Q: What is the target, and where does the binder sit on it?

A: It is a TfoX/Sxy family protein from Alphaproteobacteria, possibly a single domain. The site consists mainly of strands and loops, rich in aromatic side chains and bordered by lysines. Every structure and effect described here is computed, not measured.

Q: The target sequence is: MSLQLARAQAEEIAERIAGLGPVAVTRFFSGAGLVLEGVQFAFVIAGSLYLKVDDETRPQFEAAGAAPFSYSGPKKQVVVTSYYETPASVLEEDDTLTAWAADAFGAARRTQAKKPKRARKPKAAKSS

The starting binder, a nanobody numbered sequentially along its chain, is: EVQLVESGGGLVQAGGSLRLSCVASGIDISDIWMAWYRQPPGNERDWVATIDSVSTYYADSVKGRFTVSRDNAKNTLYLQMNSLEPEDTATYYCWDFLNDIWGQGTLVTVSS

The two are predicted to dock like this:
Amino acid sequence: MSLQLARAQAEEIAERIAGLGPVAVTRFFSGAGLVLEGVQFAFVIAGSLYLKVDDETRPQFEAAGAAPFSYSGPKKQVVVTSYYETPASVLEEDDTLTAWAADAFGAARRTQAKKPKRARKPKAAKSS
Amino acid sequence: EVQLVESGGGLVQAGGSLRLSCVASGIDISDIWMAWYRQPPGNERDWVATIDSVSTYYADSVKGRFTVSRDNAKNTLYLQMNSLEPEDTATYYCWDFLNDIWGQGTLVTVSS
């Protein structure tokens, strides 16, 4: 899969979920990331959309039979349990996809809020 | 516990070079995907470069000037920055995708 295809797929997703806000598309490894308010909540790699999860949202992915992102490392298979593949039924409808993307954005924000100060990602300051 | 510690930042004249280091502990970096991000003063954190198992990728603004690499024996990720410009001024962070862990950052200031 070309990098141009991953970017195009992510841009299509960003347009479908525009109700969530101004989603930006950036480079993410061999694919493309989806970022809202400076926080990445999703990515597209190898034709699949992965959504950020945390302990609050993971059960709905598992109940739908979705698997976490994984890849083959030099020594072992690596499983990234903080991102799950989007269920096909969710991808079929823009309103449903937007709701799951909103949940992913919420999970991404909660994950940042829980991290130790030392590991915490800086955010842009908002005006009053 | 996984920790990432960046170092090598400082003040440098435009056109100069710096090499940043990110020393990892608590995880073997040879198996994981990692990235460099930067946060210019007063701005959001921007992606700079990624390294996965086999490939490296760069933001257009740094392509040809920056090189990411790693030394698995030292468990260290590097960012070699050449031909630095004032627009490269930022705090630079390394990131561990698997654990979603960031370092504390190292400041790079490029003077004109």

Is F97R likely to make the binder stickier toward the target?

A: No, it is predicted to be far less sticky. In CDR3, Phe97 nestles among target Phe28, Phe29, Phe43, Phe69, Val80 and Tyr83. With arginine, no reliable complex emerges, probably because a charge is costly to bury among those rings. The starting design remains the parent, the best so far.

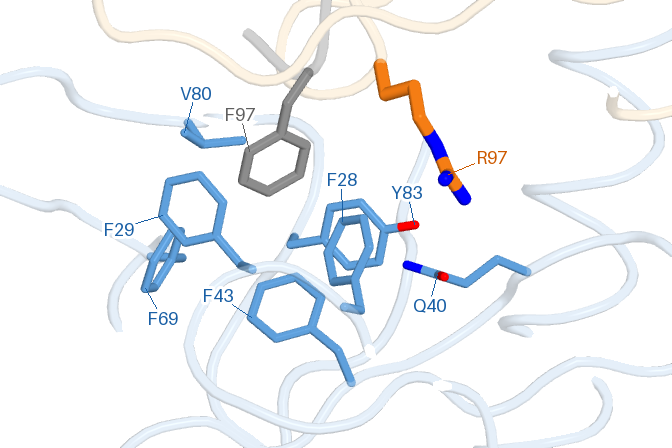
F97R is shown with the old side chain gray, the new one orange and target residues blue, including Phe28, Phe29, Phe43 and Phe69. Only one of the repeated predictions is pictured each time, with dashes for its possible hydrogen bonds; the text goes by what most predictions agree on, which may be fewer bonds.

Q: Should I expect F97Y with D100G to leave binding intact, or change it?

A: Expect a large change for the worse. Tyrosine brings a hydroxyl to the aromatic cluster, while glycine removes the CDR3 carboxylate that pairs with target Lys52 and Lys115. The binder's placement becomes uncertain, and either change could be responsible.

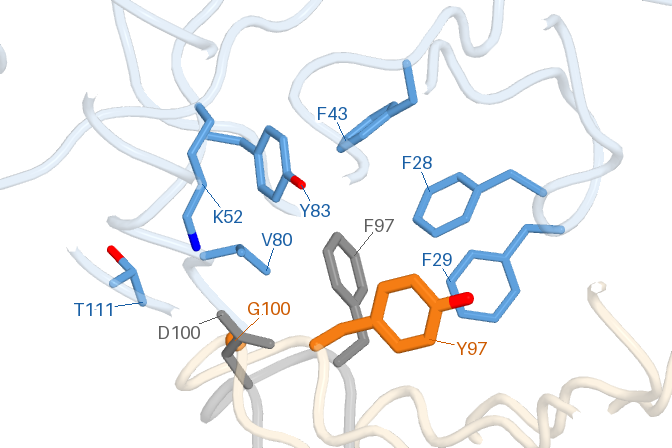
F97Y and D100G are shown with target Phe28, Phe29, Phe43, Lys52 and Tyr83.

Q: How should Y57W with D100F rank against the parent?

A: Below it in predicted binding. In CDR2, tryptophan keeps Tyr57's contacts with target Leu3 and Arg27 but loses Phe29 and Ser30. Phe100 trades salt bridges for packing against target Val80 and Tyr83. The whole binder also shifts, so the two effects cannot be separated.

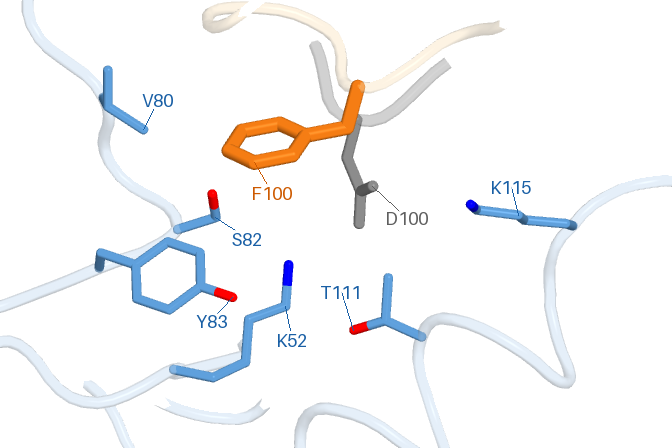
D100F is shown with target Lys52, Val80, Tyr83 and Lys115.

Q: Does Y57E reduce affinity?

A: Yes, predicted affinity falls. Glutamate forms a salt bridge with target Arg27 but gives up the ring's packing against Leu3, Arg27, Phe29 and Ser30, apparently a poor exchange in this parent.

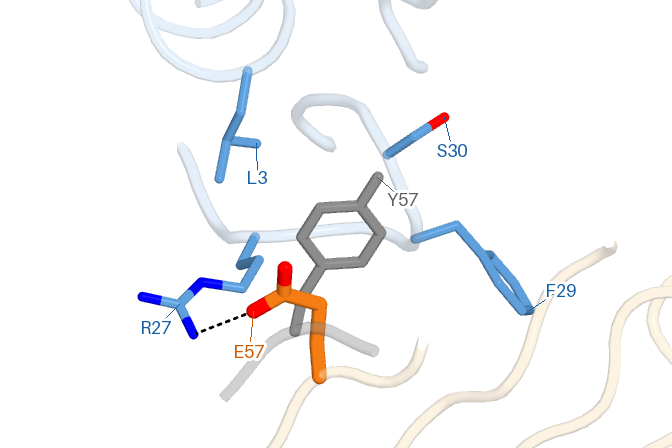
Y57E is shown with target Leu3, Arg27, Phe29 and Ser30.

Q: What is the net effect of S53T with L98A?

A: A predicted gain, making this design the parent. In CDR2, Ser53 only grazes the target's Tyr71 to Pro74 stretch, whereas threonine, with its extra methyl, rests against Pro74. In CDR3, alanine gives up most of leucine's contact with target Val78 and Val80. Binder Asp31 and Asp100 also lose backbone hydrogen bonds, so the contacts do not fully explain the gain, and neither change can claim it alone.

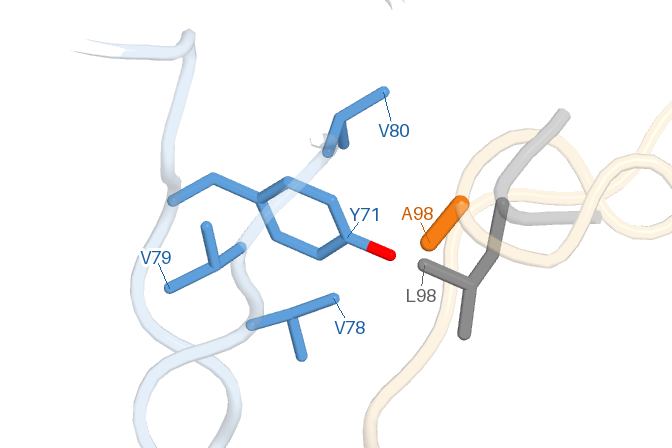
L98A is shown with target Tyr71, Val78, Val79 and Val80.

Q: Is D52E likely to make the binder stickier?

A: Yes, likely stickier. In CDR2, Asp52 hardly reaches target Phe29 and Ser30. One more methylene appears to supply the reach: glutamate lies against Phe29 and hydrogen bonds to both the side chain and backbone of Ser30. Binder Thr53 also gains a hydrogen bond to the backbone of target Ser72. The parent now carries S53T, L98A and D52E.

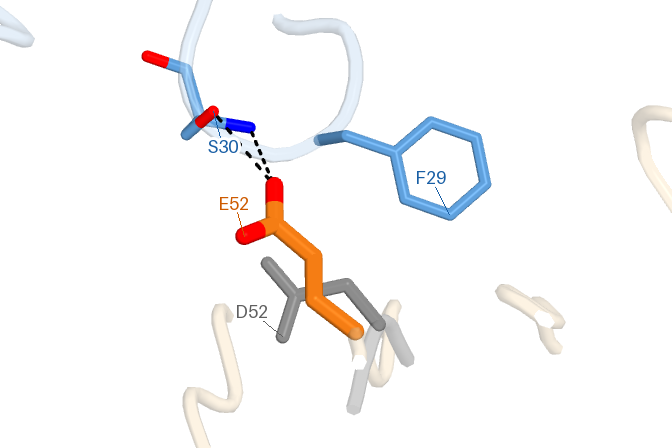
D52E is shown with target Phe29 and Ser30.

Q: Should I expect Y57F to leave binding intact?

A: Yes, expect it to stay about the same. Both rings contact target Leu3, Phe29 and Ser30, suggesting that the hydroxyl adds little. The parent keeps tyrosine.

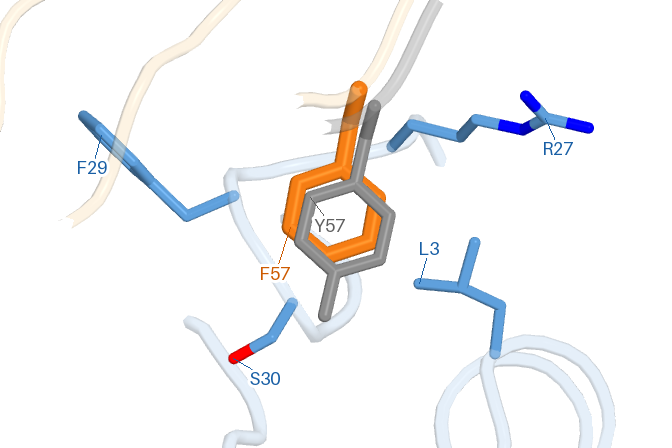
Y57F is shown with target Leu3, Arg27, Phe29 and Ser30.

Q: Where should E52I rank?

A: Below the parent in predicted binding. Isoleucine touches target Phe29 and Ser30, but its hydrocarbon side chain cannot make glutamate's hydrogen bonds. Packing alone seems a poor substitute.

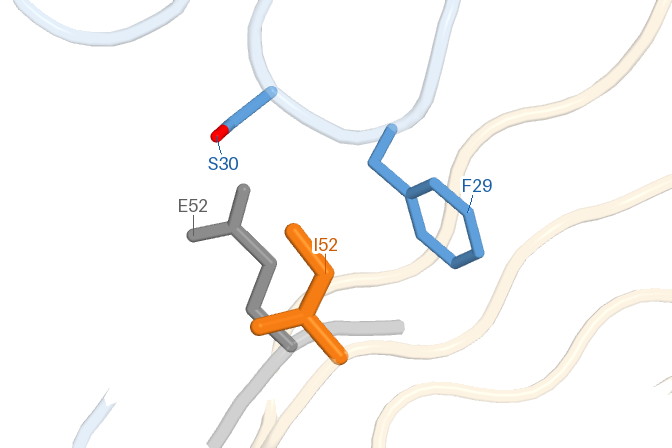
E52I is shown with target Phe29 and Ser30.

Q: Does I51W reduce affinity?

A: Yes, it is predicted to. Either side chain at this CDR2 position only skims target Phe29, so direct contacts offer no explanation. The bulk may disturb the binder's loops, since Asp31 loses touch with target Gly73, and Thr53 with target Pro74.

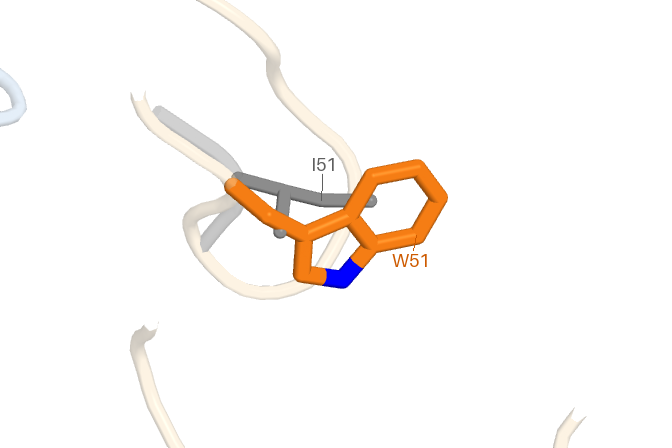
I51W is shown with no target residue close enough to be drawn.

Q: What is the net effect of W33Y?

A: A large predicted loss. In CDR1, Trp33 spans target Phe29, Ile45, Phe69 and Tyr71, with a backbone hydrogen bond to Tyr71. Tyrosine keeps all of these except Ile45, while binder Thr53 loses its bond to target Ser72. A single ring probably fills this space less well than the indole.

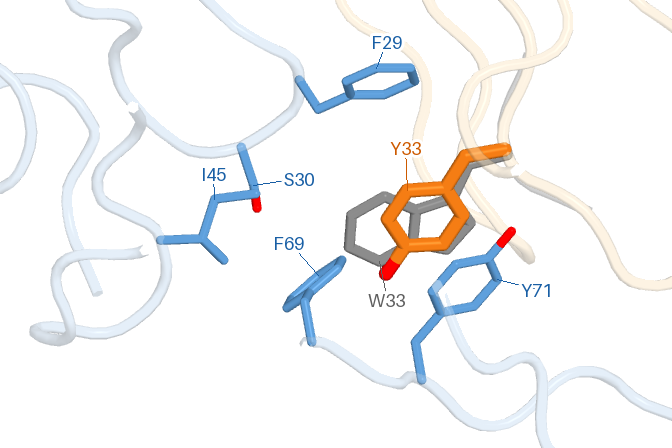
W33Y is shown with target Phe29, Ile45, Phe69 and Tyr71.

Q: Is E52Y likely to make the binder stickier?

A: No, likely far less sticky. The ring lies against target Phe29 and Ser30 without glutamate's hydrogen bonds, and binder Asp31 comes away from target Lys75 and Lys76. A restored salt bridge from binder Asp100 to target Lys52 evidently does not compensate.

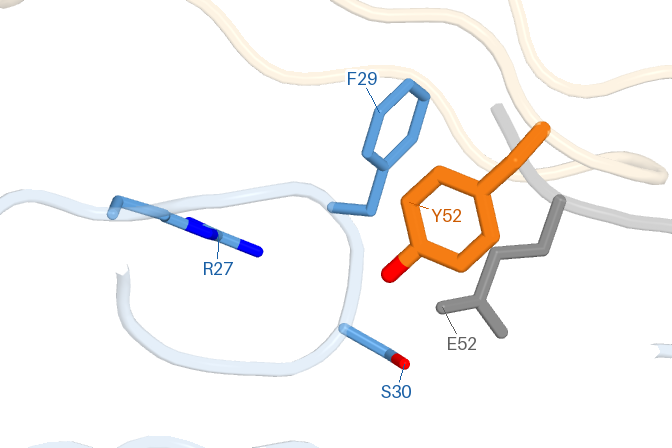
E52Y is shown with target Arg27, Phe29 and Ser30.

Q: Should I expect Y57D with W95F to change binding?

A: No, expect it roughly intact. Aspartate exchanges tyrosine's packing for a salt bridge to target Arg27. In CDR3, Phe95 keeps tryptophan's contacts with target Phe28 and Phe29, and binder Ala35 now meets Phe29 too, though binder Trp33 loses target Ile45. Gains and losses may cancel, so neither change is shown to be neutral alone. The parent stays.

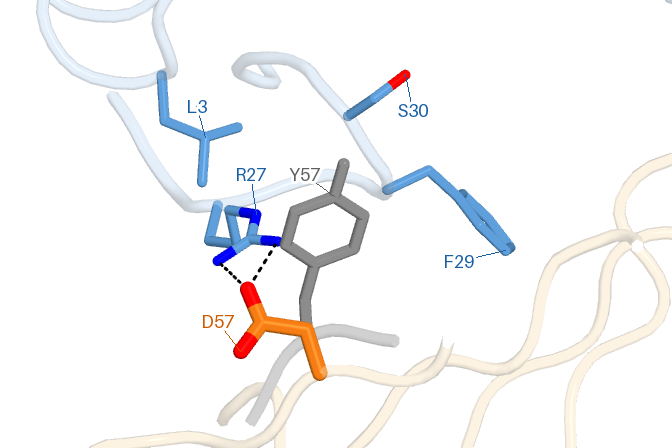
Y57D is shown with target Leu3, Arg27, Phe29 and Ser30.

Q: How should E52H rank against the parent?

A: Far below it in predicted binding. Histidine touches target Phe29 and Ser30 and keeps the bond to Ser30's backbone, but loses the one to its side chain. That hardly explains so large a drop; as with tyrosine, a rigid ring may fit badly here.

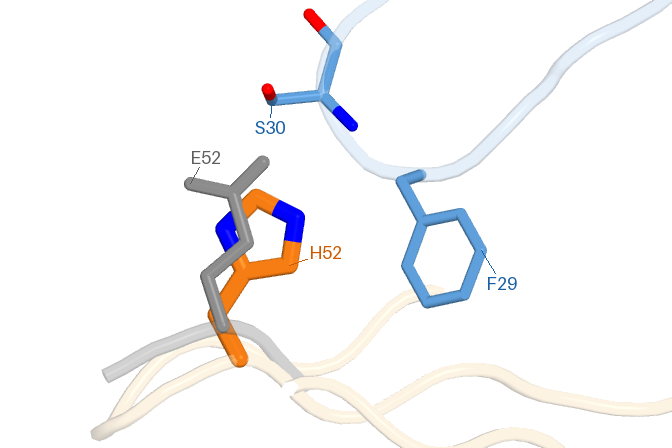
E52H is shown with target Phe29 and Ser30.

Q: Does D31N with W33D reduce affinity?

A: Yes, sharply, according to the prediction. Asparagine removes a CDR1 negative charge beside target Lys75 and Lys76, while aspartate puts a charge where the indole met hydrophobic side chains. No dependable binding arrangement results. Losing tryptophan is a plausible cause, but the pair does not isolate it.

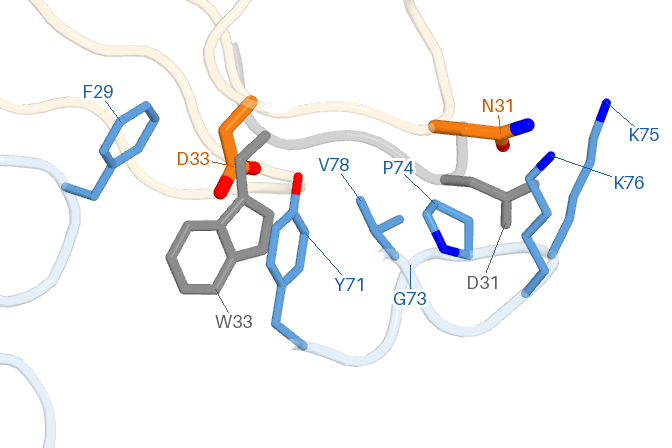
D31N and W33D are shown with target Phe29, Tyr71, Lys75 and Lys76.

Q: What is the net effect of I32R with Y58T?

A: Essentially none is predicted. Ile32 in CDR1 barely meets target Tyr71 and Val78, and arginine brings a like charge near Lys76 without an evident net cost. In CDR2, either residue at 58 only brushes target Arg27. Both positions seem peripheral, and the parent is retained.

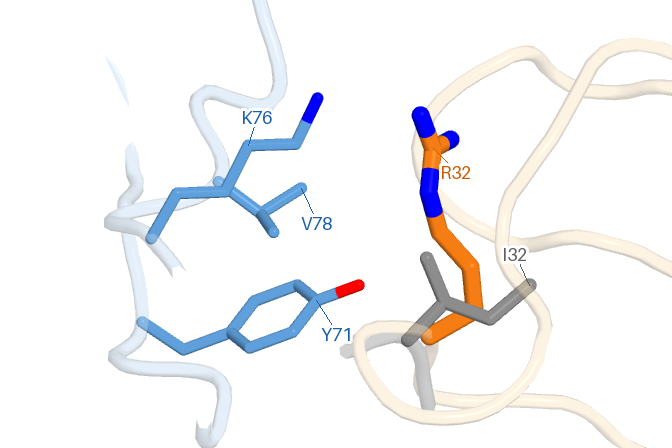
I32R is shown with target Tyr71, Lys76 and Val78.

Q: Is W33Y with F97Y likely to make the binder stickier?

A: No, likely far less sticky. Both changes alter binder residues that contact target Phe29 and Phe69, and the complex can no longer be modelled with confidence. W33Y is already costly alone, so the share due to Tyr97's hydroxyl is unknown.

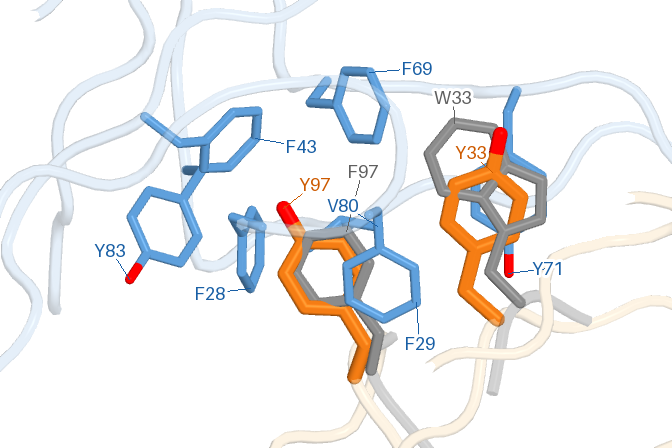
W33Y and F97Y are shown with target Phe28, Phe29, Phe43, Phe69 and Tyr71.

Q: Should I expect W33M to leave binding intact?

A: No, expect it to be much worse. Methionine keeps target Phe29, Phe69 and Tyr71, including the backbone bond, but like tyrosine it misses Ile45. Being hydrophobic seems insufficient without the indole's broad, flat shape.

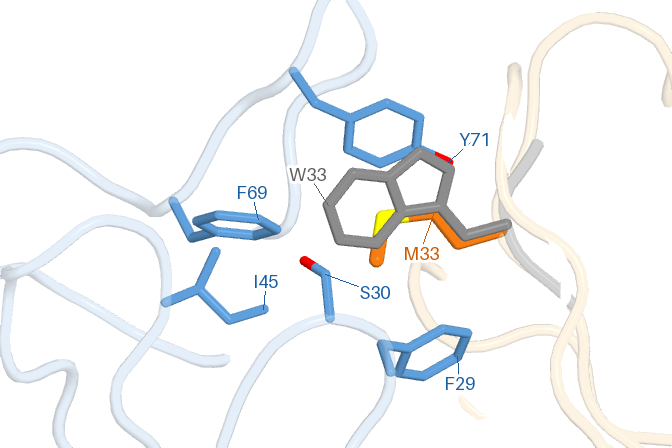
W33M is shown with target Phe29, Ile45, Phe69 and Tyr71.

Q: Where should D31M with W33F rank?

A: Below the parent in predicted binding. Phe33 also falls short of target Ile45. Met31 lies against target Gly73 and Pro74 in place of aspartate's contacts with Lys75 and Lys76, and binder Asp28 loses its salt bridge to Lys75. The drop is smaller than for W33Y or W33M, but either change could account for that difference.

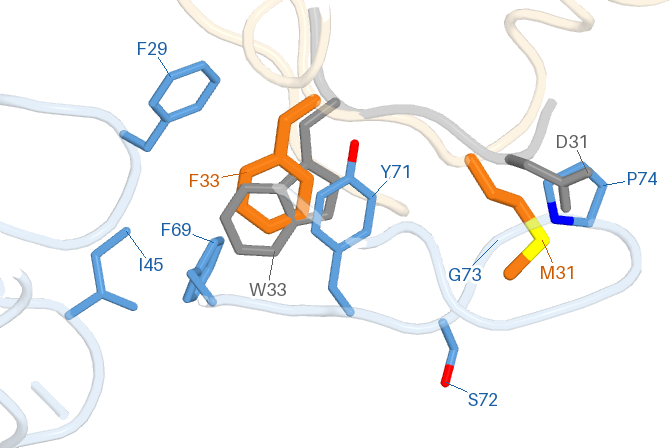
D31M and W33F are shown with target Phe29, Ile45, Phe69, Tyr71, Gly73 and Pro74.

Q: Does T53I reduce affinity?

A: No, predicted affinity stays about level. Isoleucine gives up the hydrogen bond to target Ser72 but keeps Pro74 and adds Gly73. That bond therefore seems dispensable, at least when packing replaces it. The parent keeps threonine.

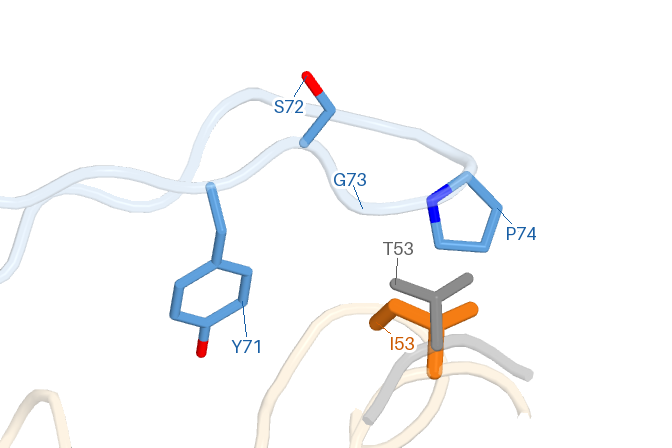
T53I is shown with target Ser72, Gly73 and Pro74.

Q: Which design is best overall?

A: The one carrying D52E, S53T and L98A. It is predicted to bind far better than the start, with a confidently modelled interface.

Its sequence is: EVQLVESGGGLVQAGGSLRLSCVASGIDISDIWMAWYRQPPGNERDWVATIETVSTYYADSVKGRFTVSRDNAKNTLYLQMNSLEPEDTATYYCWDFANDIWGQGTLVTVSS

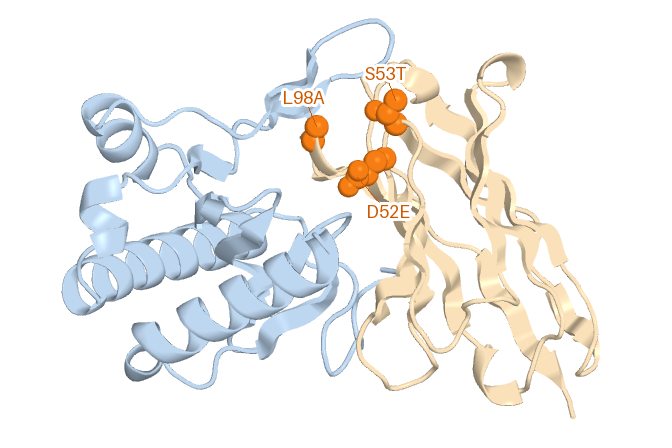
The final complex is shown with the target pale blue, the binder pale orange and the side chains of D52E, S53T and L98A as orange spheres.

Q: What does this target want from a binder?

A: The predictions favor an aromatic core, with binder Trp33 and Phe97 set into the hydrophobic surface around target Phe29 and Phe69, and another ring at binder position 95 alongside. Beside that core they favor glutamate at 52, long enough to hydrogen bond with target Ser30, and threonine or isoleucine at 53 against target Pro74. The best design also keeps binder Asp28 and Asp31 by target Lys75, and Asp100 by target Lys115, though none of these acids is changed on its own.

Binder position 57 accepts tyrosine or phenylalanine, alanine suffices at 98 alongside Thr53, and 32 and 58 appear tolerant. The predictions argue against smaller side chains at 33, arginine at 97, rings or pure hydrocarbon at 52, tryptophan at 51, and trading the ring at 57 for glutamate.